Target, the PH domain of chimpanzee oligophrenin-1: QPTIEGYLYTQEKWALGISWVKYYCQYEKETKTLTMTPMEQKPGAKQGPLDLTLKYCVRRKTESIDKRFCFDIETNERPGTITLQALSEANRRLWMEAMDGKEP

Starting binder, an antibody Fv: VH: QVQLVQSGAEVKKPGSSVKVSCKASGYTLSDAAWEWVRQAPGQGLEWMGIIDPGRDKIDYNQRFKGRVTITADESTSTAYMELSSLRSEDTAVYYCARTNKLLGRLEELWGQGTLVTVSS VL: DIVMTQTPLSLSVTPGQPASISCRSSQSIELEDGFNFFHWYLQKPGQSPQLLIYEASNRASGVPDRFSGSGSGTDFTLKISRVEAEDVGVYYCMQYYKGPWTFGQGTKLEIK

Structure prediction before any mutation:
Amino acid sequence: QPTIEGYLYTQEKWALGISWVKYYCQYEKETKTLTMTPMEQKPGAKQGPLDLTLKYCVRRKTESIDKRFCFDIETNERPGTITLQALSEANRRLWMEAMDGKEP
Amino acid sequence: QVQLVQSGAEVKKPGSSVKVSCKASGYTLSDAAWEWVRQAPGQGLEWMGIIDPGRDKIDYNQRFKGRVTITADESTSTAYMELSSLRSEDTAVYYCARTNKLLGRLEELWGQGTLVTVSS
Amino acid sequence: DIVMTQTPLSLSVTPGQPASISCRSSQSIELEDGFNFFHWYLQKPGQSPQLLIYEASNRASGVPDRFSGSGSGTDFTLKISRVEAEDVGVYYCMQYYKGPWTFGQGTKLEIK
Repeated sequence: QPTIEGYLYTQEKWALGISWVKYYCQYEKETKTLTMTPMEQKPGAKQGPLDLTLKYCVRRKTESIDKRFCFDIETNERPGTITLQALSEANRRLWMEAMDGKEP
Repeated sequence: QVQLVQSGAEVKKPGSSVKVSCKASGYTLSDAAWEWVRQAPGQGLEWMGIIDPGRDKIDYNQRFKGRVTITADESTSTAYMELSSLRSEDTAVYYCARTNKLLGRLEELWGQGTLVTVSS
Repeated sequence: DIVMTQTPLSLSVTPGQPASISCRSSQSIELEDGFNFFHWYLQKPGQSPQLLIYEASNRASGVPDRFSGSGSGTDFTLKISRVEAEDVGVYYCMQYYKGPWTFGQGTKLEIK
């Protein structure tokens, strides 16, 4: 049973710009495991859930309307910071609480 | 192990067109972009354009003035670059590259190159 | 177009010695959060280009840790702590902040 689960968007800085990509996420606090499943996959492509080990989590100050409800995480398996966007301020608070998030 | 295999060398007359293919073989990842880069003999690298089928995005180097058409067939994991109205200065090795990025990790593969010779 | 200017254009290095290559862009290619749309490539003699360092500082898969990238904004540096024979080739920087994507003119590394 995950500590928290639901949809989050991640910011992808990609070849042709910046986009927000939807993932179904499940976090287990006891193991600090975040499982992220991409929601939009092309036919014939097989991209299963990705298991990440959380190193830390920090709330992101809102700099623009399109970056509301964001928080940053670092994981053992991926370089740099992953920016996640929750569905609302209250939703961000719930994720931050579960992930022992820090203020900037 | 994934490889990008390009179609073979071509010799073309000025004014004609060339279409180079680039196929990803072996196990392939989804959600990739394909780019084309050329290199004239003894020269550096020149970007021609990119297609990202997963995001329905395409961009071309406008110095080619619409002579370049890049397409991709996701069902066969193959990209194509067609260059029309060939001139002698289009003589070059044409490379494809395929890039995917997932949660911060970027992987990029290059084809072996395709020599296109345009002789008058 | 964004112009990428590499210096030096050629290097001749004794094996085991360090090497450093600079690349300067004609305008900033950095986002407000510090992300840089910048890669380094190596083209070994007779081969296709290969990704060496992505997003200014991340080593690509299989790249030895003697290679490191740094810099931000307009000023980027590739360092090789100890040059080896297999490091010969032409190094290119590249920006992908704005189309058309552009490469530097290349730096040829040779063993002396």

The site centred on a target loop carrying Trp14, Ala15 and Leu16, together with the preceding Lys13. The binder also reached a largely hydrophobic strand surface formed by Tyr23, Met36 and Leu50, and the basic loop residues Lys67 and Arg78.

Binder residues are marked HC (heavy chain) or LC (light chain), and unmarked residues belong to the target. Numbering runs sequentially along each chain. All structures and binding outcomes were computed, and none was measured experimentally.

## Round 1: LC position 35

The change LC p.Phe35Tyr added a hydroxyl to a CDR-L1 ring that lay against Lys13. Predicted binding was far weaker than for the starting design, which was retained. The variant could not be placed reliably on the target, so no contacts were available to explain the loss.

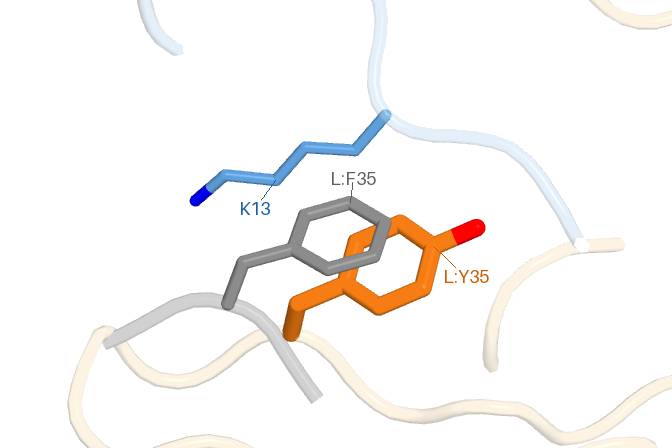
LC p.Phe35Tyr beside Lys13, with the old side chain in gray, the new one in orange and the target in blue. Each close-up shows one of several predicted models, with close polar atoms joined by dashes; some don't hold up in repeat predictions, and the text doesn't count them.

## Round 2: HC position 57

In CDR-H2, HC p.Lys57Trp replaced a lysine that rested on Leu16. This was predicted to be severely damaging and was dropped. No dependable pose emerged, although a rigid indole may have fitted poorly where a slender, flexible chain had lain.

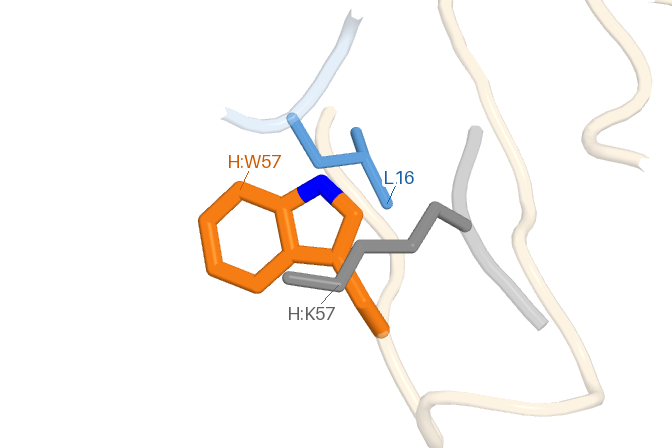
HC p.Lys57Trp with target Leu16.

## Round 3: HC position 105

The arginine replaced by HC p.Arg105Leu, in CDR-H3, hydrogen-bonded to the backbone of Glu77 and lay against Arg78, bringing positive charges close together. The variant was predicted to bind more tightly and became the best design so far.

HC Leu105 still packed against Arg78, though the Glu77 bond disappeared, as did a hydrogen bond from the HC Leu102 backbone to Arg78. Relief of charge repulsion probably outweighed these losses, since leucine can contact the hydrocarbon part of an arginine without opposing its charge.

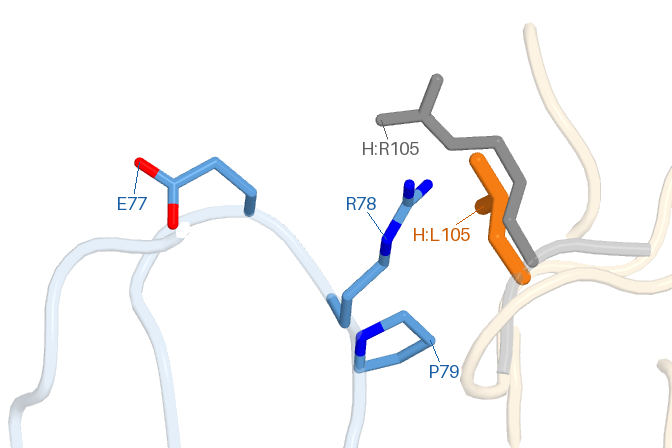
HC p.Arg105Leu alongside Glu77, Arg78 and Pro79.

## Round 4: HC position 102

With HC Leu105 in place, HC p.Leu102Ile reshaped a CDR-H3 side chain that contacted Gln47 and Leu50. Predicted binding was essentially unchanged, and leucine stayed. The isoleucine gave up that packing, while its backbone hydrogen-bonded to Arg78, so the effects may have cancelled.

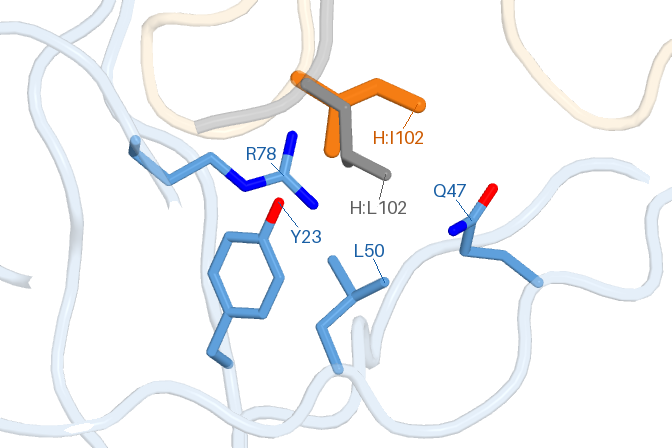
HC p.Leu102Ile among Tyr23, Gln47, Leu50 and Arg78.

## Round 5: HC position 104

HC p.Gly104Phe put an aromatic ring on a CDR-H3 residue that had only grazed Pro79. The result was a large predicted loss, and glycine was kept.

The phenylalanine packed against Leu52, Arg78 and Ile82, and HC Leu103 also reached Ile82, so the contacts alone did not explain the outcome. Glycine permits backbone shapes that other residues resist, and the loop may have needed that freedom.

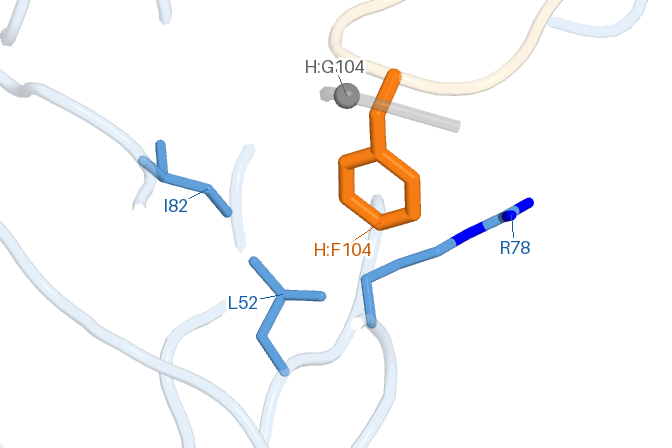
HC p.Gly104Phe with Leu52, Arg78 and Ile82.

## Round 6: HC positions 53 and 54, LC position 37

This round combined HC p.Pro53Arg and HC p.Gly54Asp in CDR-H2 with LC p.Phe37Glu in CDR-L1. The proline and glycine had marginal contact with Lys42, as the phenylalanine had with Trp14. The variant was predicted to bind far more weakly than the best design so far and was discarded.

Its placement was uncertain, and no single change could be blamed. Losing proline and glycine might have altered the CDR-H2 turn, or the new charges might have lacked partners.

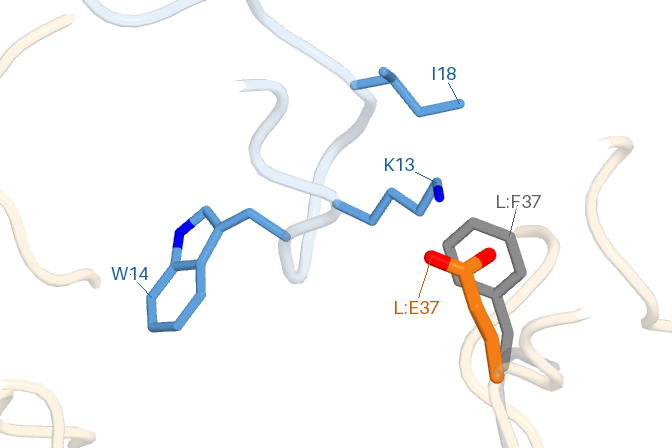
LC p.Phe37Glu near Lys13, Trp14 and Ile18, with the variant laid onto the earlier design's pose.

## Round 7: HC position 55, LC positions 35 and 101

HC p.Arg55Met, LC p.Phe35Glu and LC p.Trp101Asp together replaced residues that lay against Trp14, Lys13 and Ala15, respectively. Predicted binding fell sharply, and none was carried forward.

There was no trustworthy pose to inspect. Exchanging aromatic rings for carboxylates plausibly cost packing and put charges where water was scarce, but the effects of the individual changes could not be separated.

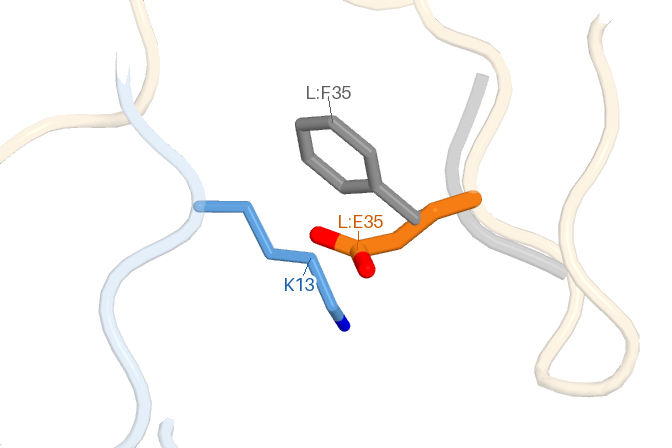
LC p.Phe35Glu beside Lys13, with the variant superimposed on the earlier design's pose.

## Round 8: LC position 101

In CDR-L3, LC p.Trp101His substituted a smaller ring for the tryptophan that contacted Ala15. The change was predicted to be tolerated, with no clear gain, and was not adopted. Histidine only brushed Ala15, suggesting that close packing from this position contributed little.

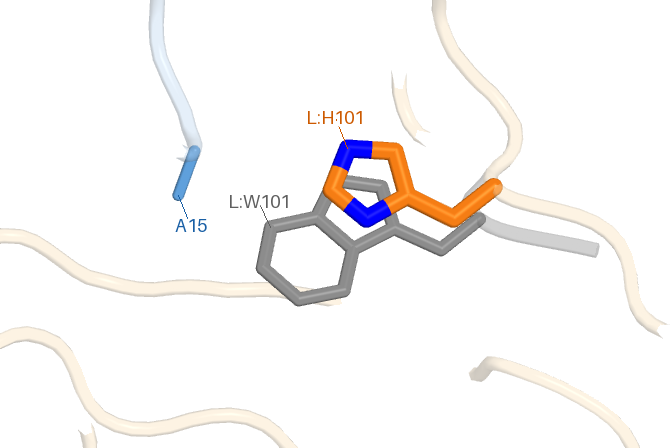
LC p.Trp101His with target Ala15.

## Round 9: HC position 33

HC p.Ala33Glu lengthened a CDR-H1 side chain that scarcely reached Trp14. It was predicted to be advantageous and joined HC Leu105 in the best design so far.

The glutamate packed against Trp14 and Ala15 and hydrogen-bonded to the backbone of Ala15 and Leu16. HC Lys57 also gained a hydrogen bond to the Leu16 backbone, while HC Asp52 lost its bond to Trp14. Loops often leave backbone NH groups exposed, and a carboxylate able to reach them probably anchored this one.

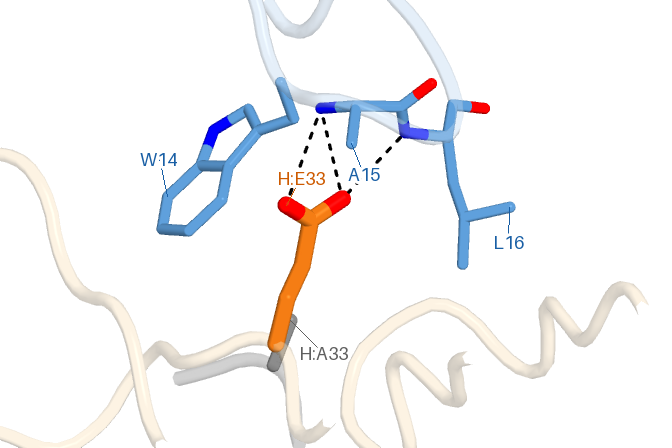
HC p.Ala33Glu with Trp14, Ala15 and Leu16, the old binder laid onto the new pose.

## Round 10: HC position 27

HC p.Tyr27Trp enlarged a CDR-H1 residue that had no consistent contact with the target. The predicted effect was neutral, so tyrosine remained. Tryptophan reached Gly44, but HC Arg55 lost its packing against Trp14 and HC Leu103 against Leu50. The new contact may simply have been offset elsewhere.

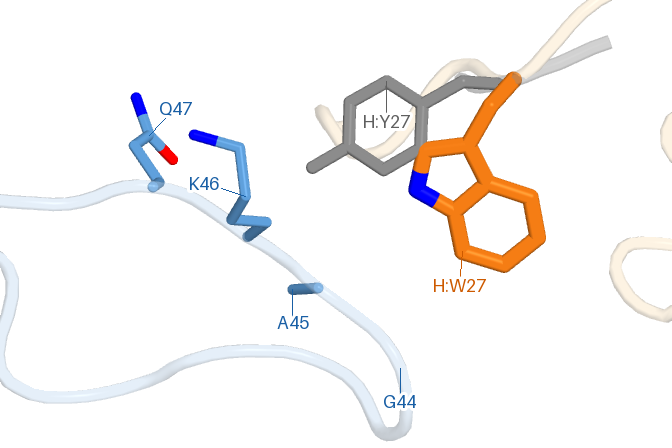
HC p.Tyr27Trp near Gly44, Ala45, Lys46 and Gln47.

## Round 11: LC position 35

LC p.Phe35Leu exchanged the ring lying against Lys13 for an aliphatic side chain. Predicted binding held steady, and the best design so far stood. Leucine maintained the contact, although LC Leu31 no longer packed against Lys13. An aromatic ring was apparently not essential in this design.

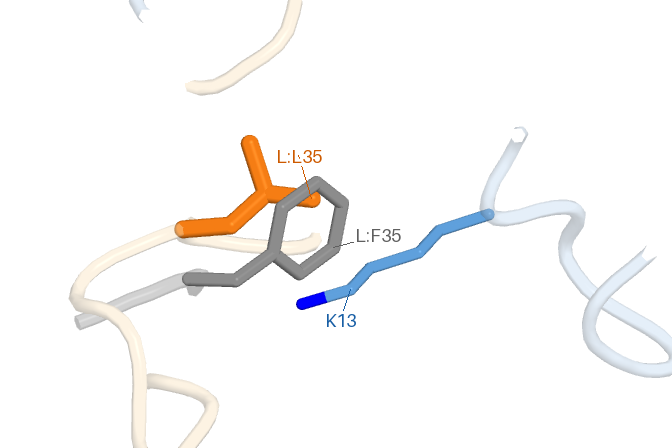
LC p.Phe35Leu with target Lys13.

## Round 12: HC position 32

HC p.Ala32Gly removed the methyl group from a CDR-H1 residue in faint contact with Trp14. This made little predicted difference and was not kept. Glycine touched Trp14 just as lightly, so the methyl had probably added little to the interface.

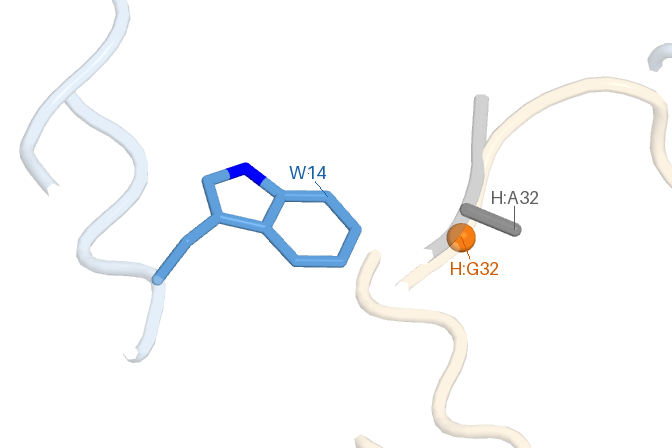
HC p.Ala32Gly beside Trp14.

## Round 13: LC position 35

LC p.Phe35Tyr again replaced the phenylalanine against Lys13, now in a binder carrying HC Glu33 and HC Leu105. It was predicted to be tolerated, without improvement, and phenylalanine stayed.

Tyrosine preserved the packing against Lys13. The contrast with round 1 suggested that the effect depended on the rest of the binder, perhaps because the heavy-chain changes had made the modelled pose harder to disturb.

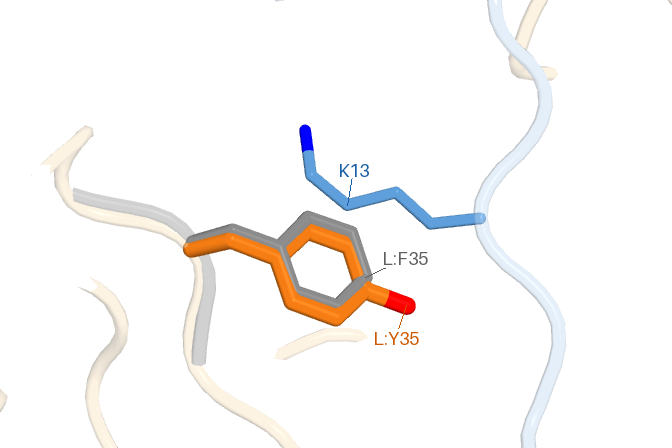
LC p.Phe35Tyr with target Lys13.

## Round 14: HC position 102

HC p.Leu102Phe enlarged the leucine that contacted Gln47 and Leu50, whose backbone had by now regained its hydrogen bond to Arg78. The variant was predicted to bind about as tightly as the best design so far and did not replace it.

Phenylalanine kept those contacts and added Tyr23, but HC Leu103 lost its packing against Leu50. The neighbouring side chains may have been competing for a limited hydrophobic surface.

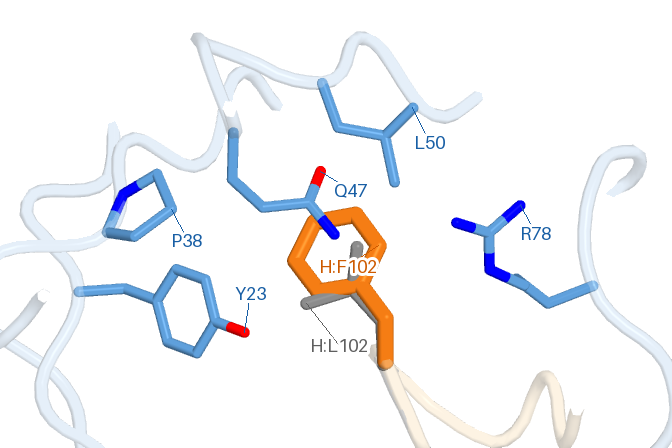
HC p.Leu102Phe among Tyr23, Pro38, Gln47, Leu50 and Arg78.

## Round 15: HC position 102, LC positions 31 and 101

HC p.Leu102Ile, LC p.Leu31Asp and LC p.Trp101His were made together. Beforehand, HC Leu102 contacted Gln47, Leu50 and, through its backbone, Arg78; LC Leu31 in CDR-L1 lay against Lys13; and LC Trp101 rested on Ala15. The combination gave a predicted gain, and all three changes were kept.

LC Asp31 formed a salt bridge with Lys13, whereas HC Ile102 and LC His101 made only glancing contacts. Elsewhere, HC Arg55 packed against Ser19, LC Phe37 packed against Lys13, and LC Glu32 recovered a salt bridge with Lys67 that the starting design had made.

The new charge pair was a plausible source of the gain, since the other changes had each been neutral alone. Those comparisons involved an earlier design, however, and the aspartate was never tried separately, so the credit belonged to the combination.

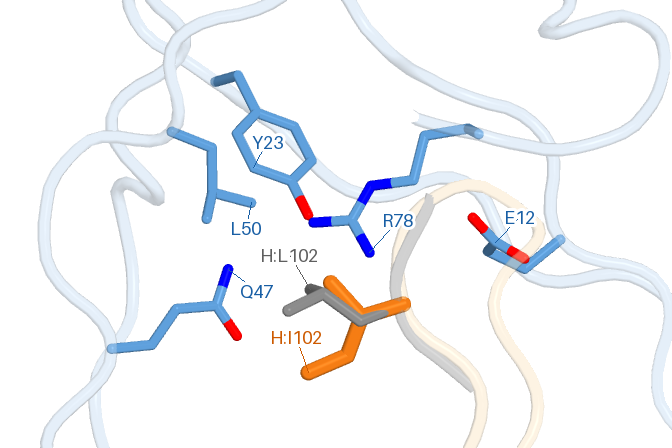
HC p.Leu102Ile with Glu12, Tyr23, Gln47, Leu50 and Arg78.

## The resulting design and its interface

Best design overall: VH: QVQLVQSGAEVKKPGSSVKVSCKASGYTLSDAEWEWVRQAPGQGLEWMGIIDPGRDKIDYNQRFKGRVTITADESTSTAYMELSSLRSEDTAVYYCARTNKILGLLEELWGQGTLVTVSS VL: DIVMTQTPLSLSVTPGQPASISCRSSQSIEDEDGFNFFHWYLQKPGQSPQLLIYEASNRASGVPDRFSGSGSGTDFTLKISRVEAEDVGVYYCMQYYKGPHTFGQGTKLEIK

It carried HC p.Ala33Glu, HC p.Leu102Ile, HC p.Arg105Leu, LC p.Leu31Asp and LC p.Trp101His. Its predicted binding was far stronger than that of the starting design, and its interface was modelled with confidence.

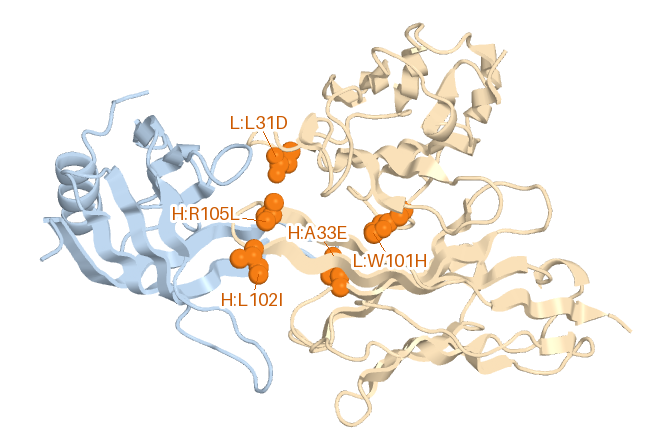
The whole final complex, with the target in pale blue, the binder in pale orange and the side chains that differ from the start as orange spheres.

The predictions favored a binder that combined backbone hydrogen bonds with packing along the stretch from Lys13 to Ser19. A carboxylate at HC 33 and long polar side chains at HC Arg55, HC Lys57 and HC Lys101 supplied the bonds, while HC Ile50 covered Leu16 and LC Tyr96 covered Ala15.

Opposite the basic Lys13, Arg60 and Lys67, the preferred design presented an acidic run of LC Asp31, LC Glu32 and LC Asp33, with uncharged bulk at LC 35 and LC 37 lying along Lys13. In CDR-H3 it used aliphatic side chains: HC Leu103 sat among Thr10, Tyr23, Met36, Arg78 and Ile82, and HC Leu105 met Arg78 without repelling it. HC 102 accepted leucine, isoleucine or phenylalanine, and LC 101 accepted tryptophan or histidine.

The predictions argued against a positive charge at HC 105 and against large rings at HC 57 or HC 104. Less certainly, because these changes came only in groups, they also disfavored replacing HC Pro53 and HC Gly54, or extending the acidic patch into LC 35, LC 37 and LC 101.